A binder for this largely helical site on RimP, a ribosome assembly cofactor from Mycoplasmatota, must meet two kinds of chemistry at once. Aromatic and aliphatic side chains lie beside threonines, a histidine and glutamates, and covering the first group risks taking water away from the second.

Target sequence: MNYKEELKKHFGDMIIDAKLTNEFNQQMLEVTVNVNDLNQVNTWTTLLNEYLESVAWFKDEYGLTVMSKGEKLEYTFDELVDKIGTFIKVKLNKSINKNDTYIGEILEYNPEDILLKWNDHGQFRKIKLSKIDINKIEKYIKF

Starting nanobody: DVQLQASGGGSVQAGGSLRLSCVASQNTSDMYGMGWYRQVPGSQRERVALITIKNTIYAGSVEGRFTISRDNAKNSIYLQMNNLKPEDSAVYYCRAFLNGEYWGQGTQVTVSS

All structures here are generated by a model, and every effect on binding is predicted from them rather than measured.

At the outset, the binder's CDR2 lies against target His10 and Phe11, while its Tyr32 and Ile53 share target Met14 and Trp44. Binder Phe97 covers target Thr43, Thr46 and Leu47, and binder Tyr37, Arg47 and Arg95 converge on target Glu50. Each variant is made from the best design so far, called the parent.

## K54L in CDR2

Predicted affinity increases following K54L, with the starting design as reference. Binder Lys54 rests against target His10 and Gly12; leucine rests against Lys9 and His10 and keeps the main-chain hydrogen bond to His10. Removing a positive charge near the target's Lys8 and Lys9 may help, as may leucine's compact nonpolar shape. This variant becomes the parent.

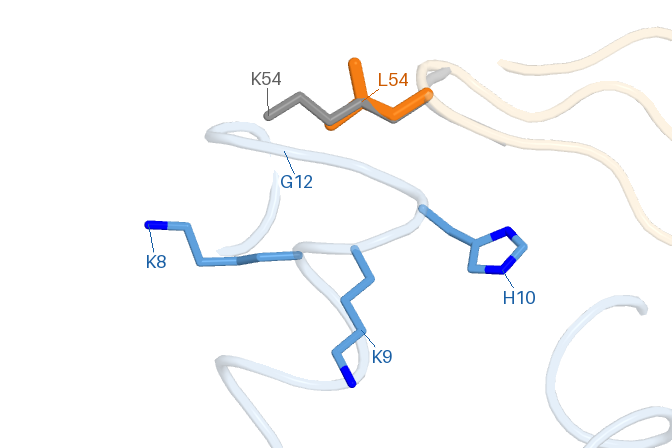
K54L beside target Lys8, Lys9, His10 and Gly12, with the old side chain gray, the new one orange and target residues blue. Throughout, dashed lines are the polar contacts of just the one model drawn; the text follows the consensus of the predictions, so the two can differ.

## Y32F in CDR1

Y32F seems not to matter for predicted binding. The binder's ring still lies on target Met14 and Trp44, but without its hydroxyl it loses the hydrogen bond to target Gln40. That bond apparently adds little, perhaps because water serves both partners equally well. The parent keeps Tyr32.

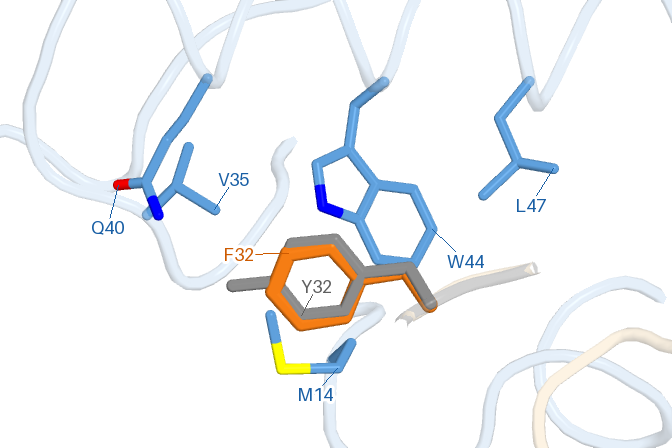
Y32F with target Met14, Gln40 and Trp44.

## R95P in CDR3

With R95P, the binder is expected to hold the target less avidly. Its Arg95 forms a salt bridge with target Glu50, whereas proline finds no lasting contact. New packing of binder Leu50 on target Leu47, and of binder Leu54 on target Gly12, does not compensate. The lost charge pair is a likely cause, though proline may also distort the base of the loop.

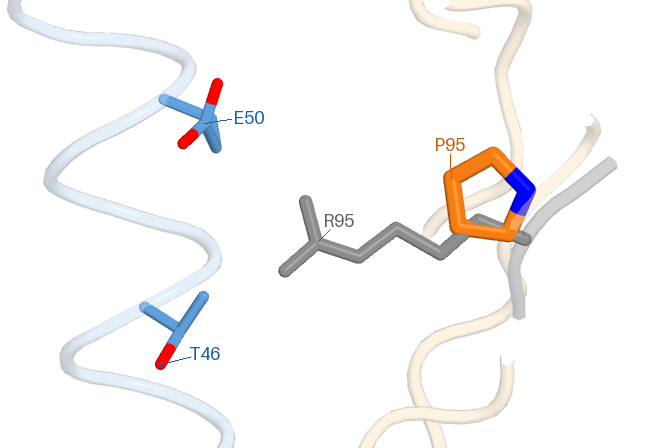
R95P with target Thr46 and Glu50.

## Y32R in CDR1

Relative to the parent, computed affinity falls steeply following Y32R. The variant cannot be placed on the target with confidence, so its contacts are unknown. Since phenylalanine is tolerated here, the probable difficulty is that a flexible, charged side chain replaces the ring facing target Met14 and Trp44.

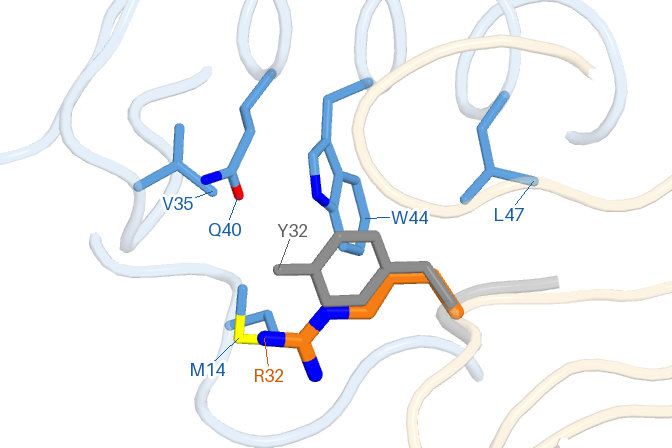
Y32R laid onto the parent's pose, with target Met14, Gln40 and Trp44.

## I53T in CDR2

I53T seems to hurt modelled binding. Binder Ile53 touches target Phe11, Met14 and Trp44 and makes a main-chain hydrogen bond with His10; threonine retains only the Phe11 contact. Neighbouring binder Thr52 also loses packing and a hydrogen bond to His10, although binder Leu50 gains target Leu47. A smaller, more polar residue presumably fills this hydrophobic patch poorly.

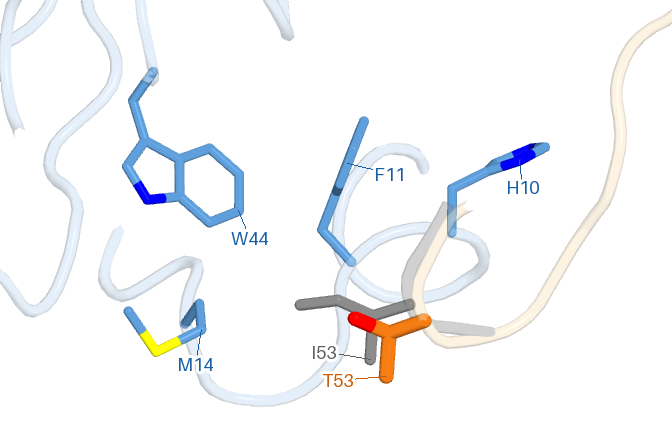
I53T with target His10, Phe11, Met14 and Trp44.

## I53N in CDR2

With I53N, the prediction is that the binder may well attach less avidly. Asparagine gives up all of isoleucine's contacts for a glancing touch on target His10. Binder Thr52 and Leu54 each lose a hydrogen bond to that histidine, while binder Asn55 gains one and Leu50 again reaches target Leu47. Both polar replacements suggest that Ile53 helps to seat the surrounding loop, and it stays.

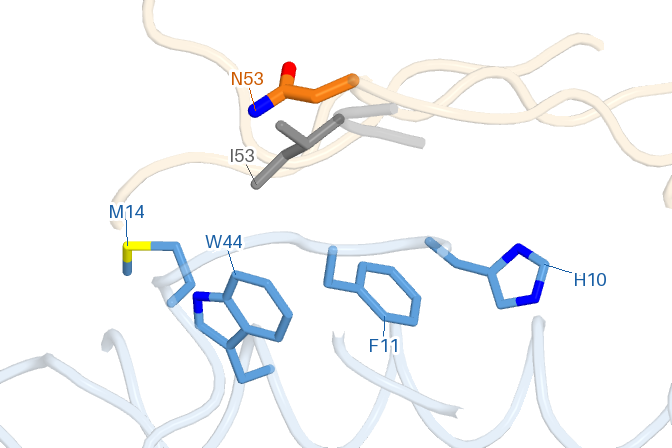
I53N with target His10, Phe11, Met14 and Trp44.

## T52L in CDR2

Predicted affinity rises above the parent's following T52L. Binder Thr52 hydrogen-bonds to target His10 and contacts both it and Phe11; leucine instead lies against target Phe11 and Tyr51. Elsewhere, binder Asn55 gains a hydrogen bond to His10 and binder Leu50 meets target Glu50, while binder Ile57 and Glu101 ease away from target Tyr51 and Thr46, respectively. Nonpolar contact with the aromatic rings plausibly outweighs the bonds surrendered. K54L/T52L becomes the parent.

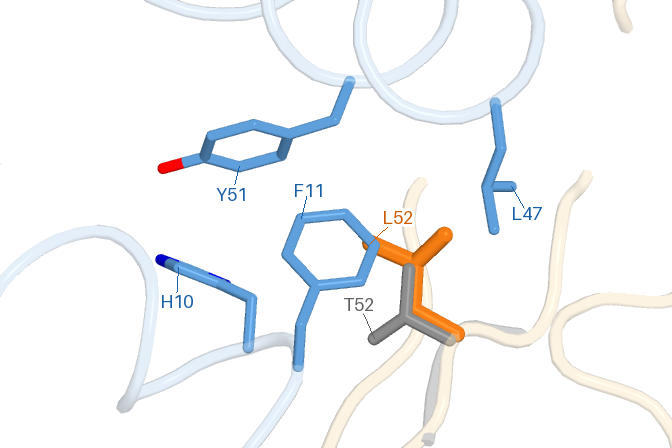
T52L with target His10, Phe11, Leu47 and Tyr51.

## L54W in CDR2

L54W appears to hurt computed binding severely. Tryptophan preserves the main-chain bond and packing with target His10, and exchanges target Lys9 for Phe11 and Gly12. These contacts do not explain so large a loss, though the bulky indole may be hard to accommodate. Leu54 stays in the parent.

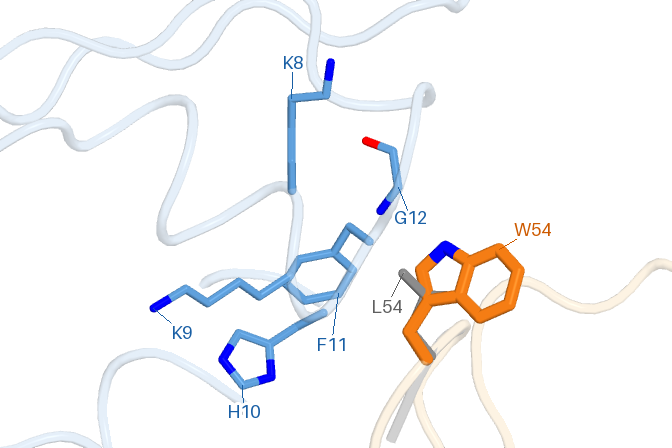
L54W with target Lys9, His10, Phe11 and Gly12.

## E101Y in CDR3

With E101Y, the modelled binder may well grip the target less avidly. In the parent, Glu101 only grazes target Thr43 and Thr46, whereas tyrosine settles against Thr46. Added contact therefore need not be a gain, and the contacts leave the loss unexplained.

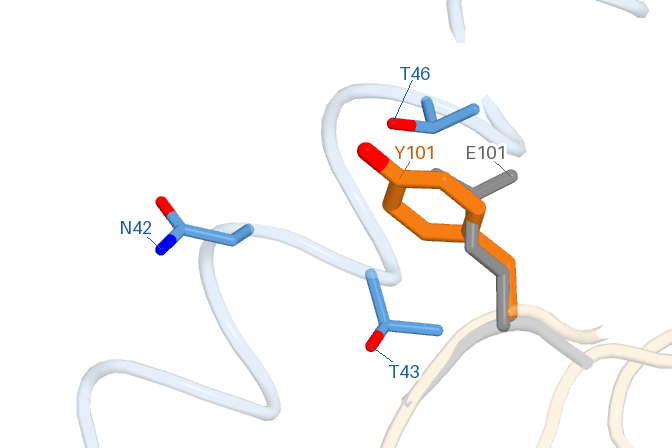
E101Y with target Asn42, Thr43 and Thr46.

## N99D in CDR3

Predicted affinity is maintained following N99D. Both amide and carboxylate merely skirt target Asn39, Gln40 and Thr43, so the new charge probably remains in water. The parent is unchanged.

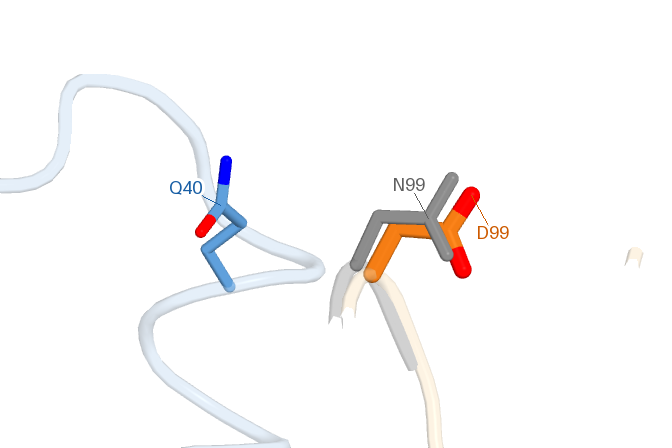
N99D with target Gln40.

## F97Y in CDR3

F97Y seems to weaken binding in the model. Either ring covers target Thr43, Thr46 and Leu47, but in the variant binder Arg47 loses its salt bridge to target Glu53, while binder Glu101 gains contact with Thr46. The added hydroxyl may be costly to bury, or may shift the binder a little. Phe97 is retained.

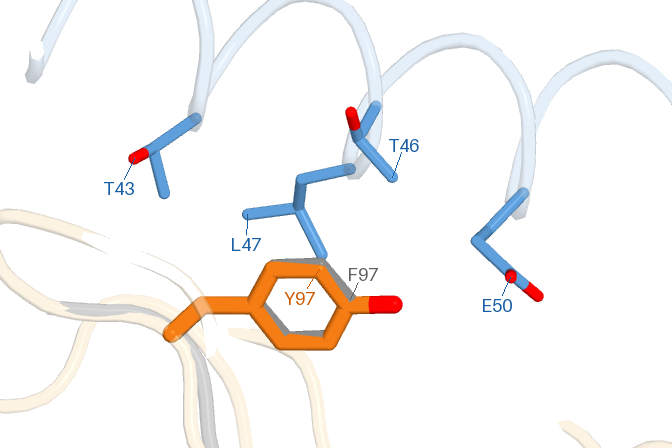
F97Y with target Thr43, Thr46, Leu47 and Glu50.

## G33M in CDR1

With G33M, less avid binding is expected. Binder Gly33 scarcely reaches target Leu47, while methionine lies against both Leu47 and Glu50. Binder Arg47 and Leu52 gain contacts with target Ser54 and His10, respectively, but binder Tyr32 loses its bond to target Gln40 and binder Leu50 leaves Glu50. This rearrangement suggests that a long side chain crowds the interface, and the parent keeps glycine.

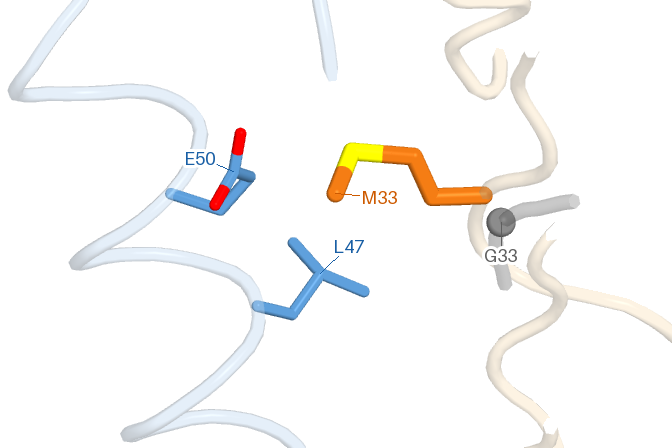
G33M with target Leu47 and Glu50.

## G100S in CDR3

Computed affinity stays near the parent's following G100S. The backbone of binder Gly100 hydrogen-bonds to target Thr43, which serine only brushes. That bond appears dispensable, but the edit offers no advantage and is not carried forward.

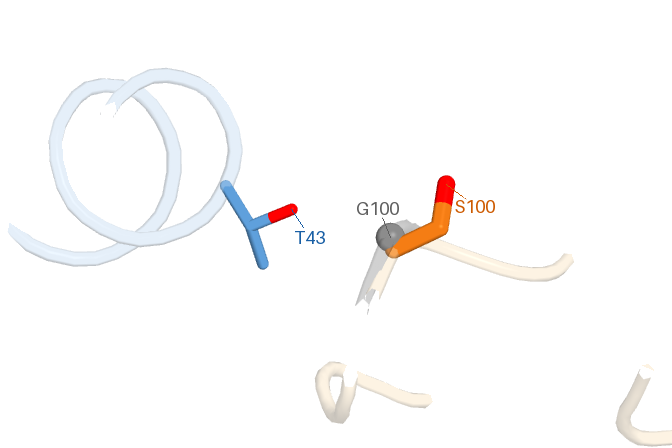
G100S with target Thr43.

## L98F in CDR3

L98F seems to make no difference to predicted binding. Both side chains make only marginal contact with target Gln40 and Thr43, so the larger ring probably has little to cover. Binder Glu101 gains packing against target Thr46 without evident benefit, and the parent stands.

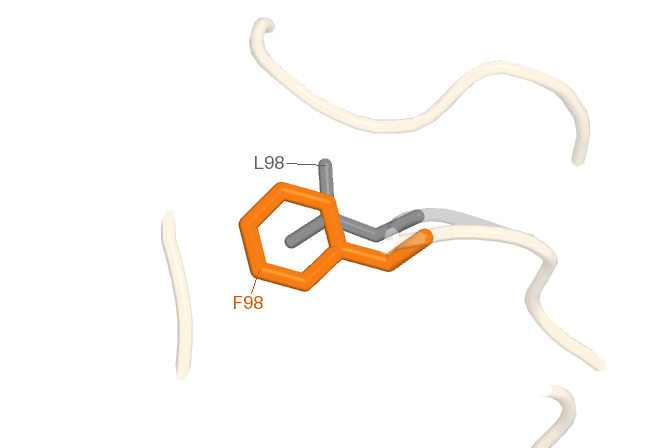
L98F, with no target residue close enough to be drawn.

## L54I in CDR2

With L54I, the binder is predicted to hold the target much as before. Isoleucine keeps the main-chain bond to target His10 and the contacts with Lys9 and His10, adding Phe11 and Gly12. Tryptophan reaches those same additional residues and fares far worse, which suggests that moderate size or contact with Lys9 matters more. The parent keeps leucine.

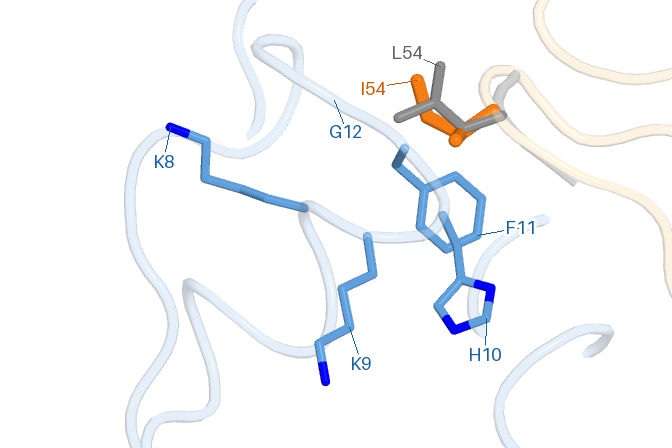
L54I with target Lys9, His10, Phe11 and Gly12.

## What the site asks of a binder

The best design overall is K54L/T52L. It is predicted to bind far better than the starting nanobody, with moderate confidence in the modelled interface.

Final sequence: DVQLQASGGGSVQAGGSLRLSCVASQNTSDMYGMGWYRQVPGSQRERVALILILNTIYAGSVEGRFTISRDNAKNSIYLQMNNLKPEDSAVYYCRAFLNGEYWGQGTQVTVSS

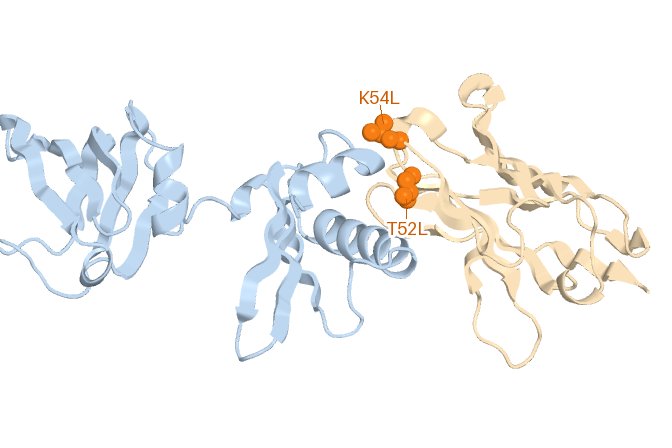
The final complex, with the target pale blue, the binder pale orange and the K54L/T52L side chains as orange spheres.

The predictions favor a run of medium-sized aliphatic side chains in the binder's CDR2: leucine at 52 against target Phe11 and Tyr51, isoleucine at 53 against target Phe11, Met14 and Trp44, and leucine or isoleucine at 54 beside target Lys9, with main-chain bonds to His10 preserved. They also favor tyrosine or phenylalanine at binder position 32, phenylalanine at 97, and arginine at 95 paired with target Glu50. Binder Tyr37 and Arg47 engage that glutamate too, although no variant tests them.

The predictions disfavor small polar residues at binder position 53, arginine at 32, proline at 95, tryptophan at 54, methionine in place of Gly33, and tyrosine at 97 or 101. Positions 98 to 100 tolerate the modest edits tried. On this surface, modelled binding appears to depend more on the size and polarity of each side chain than on how many target residues it touches.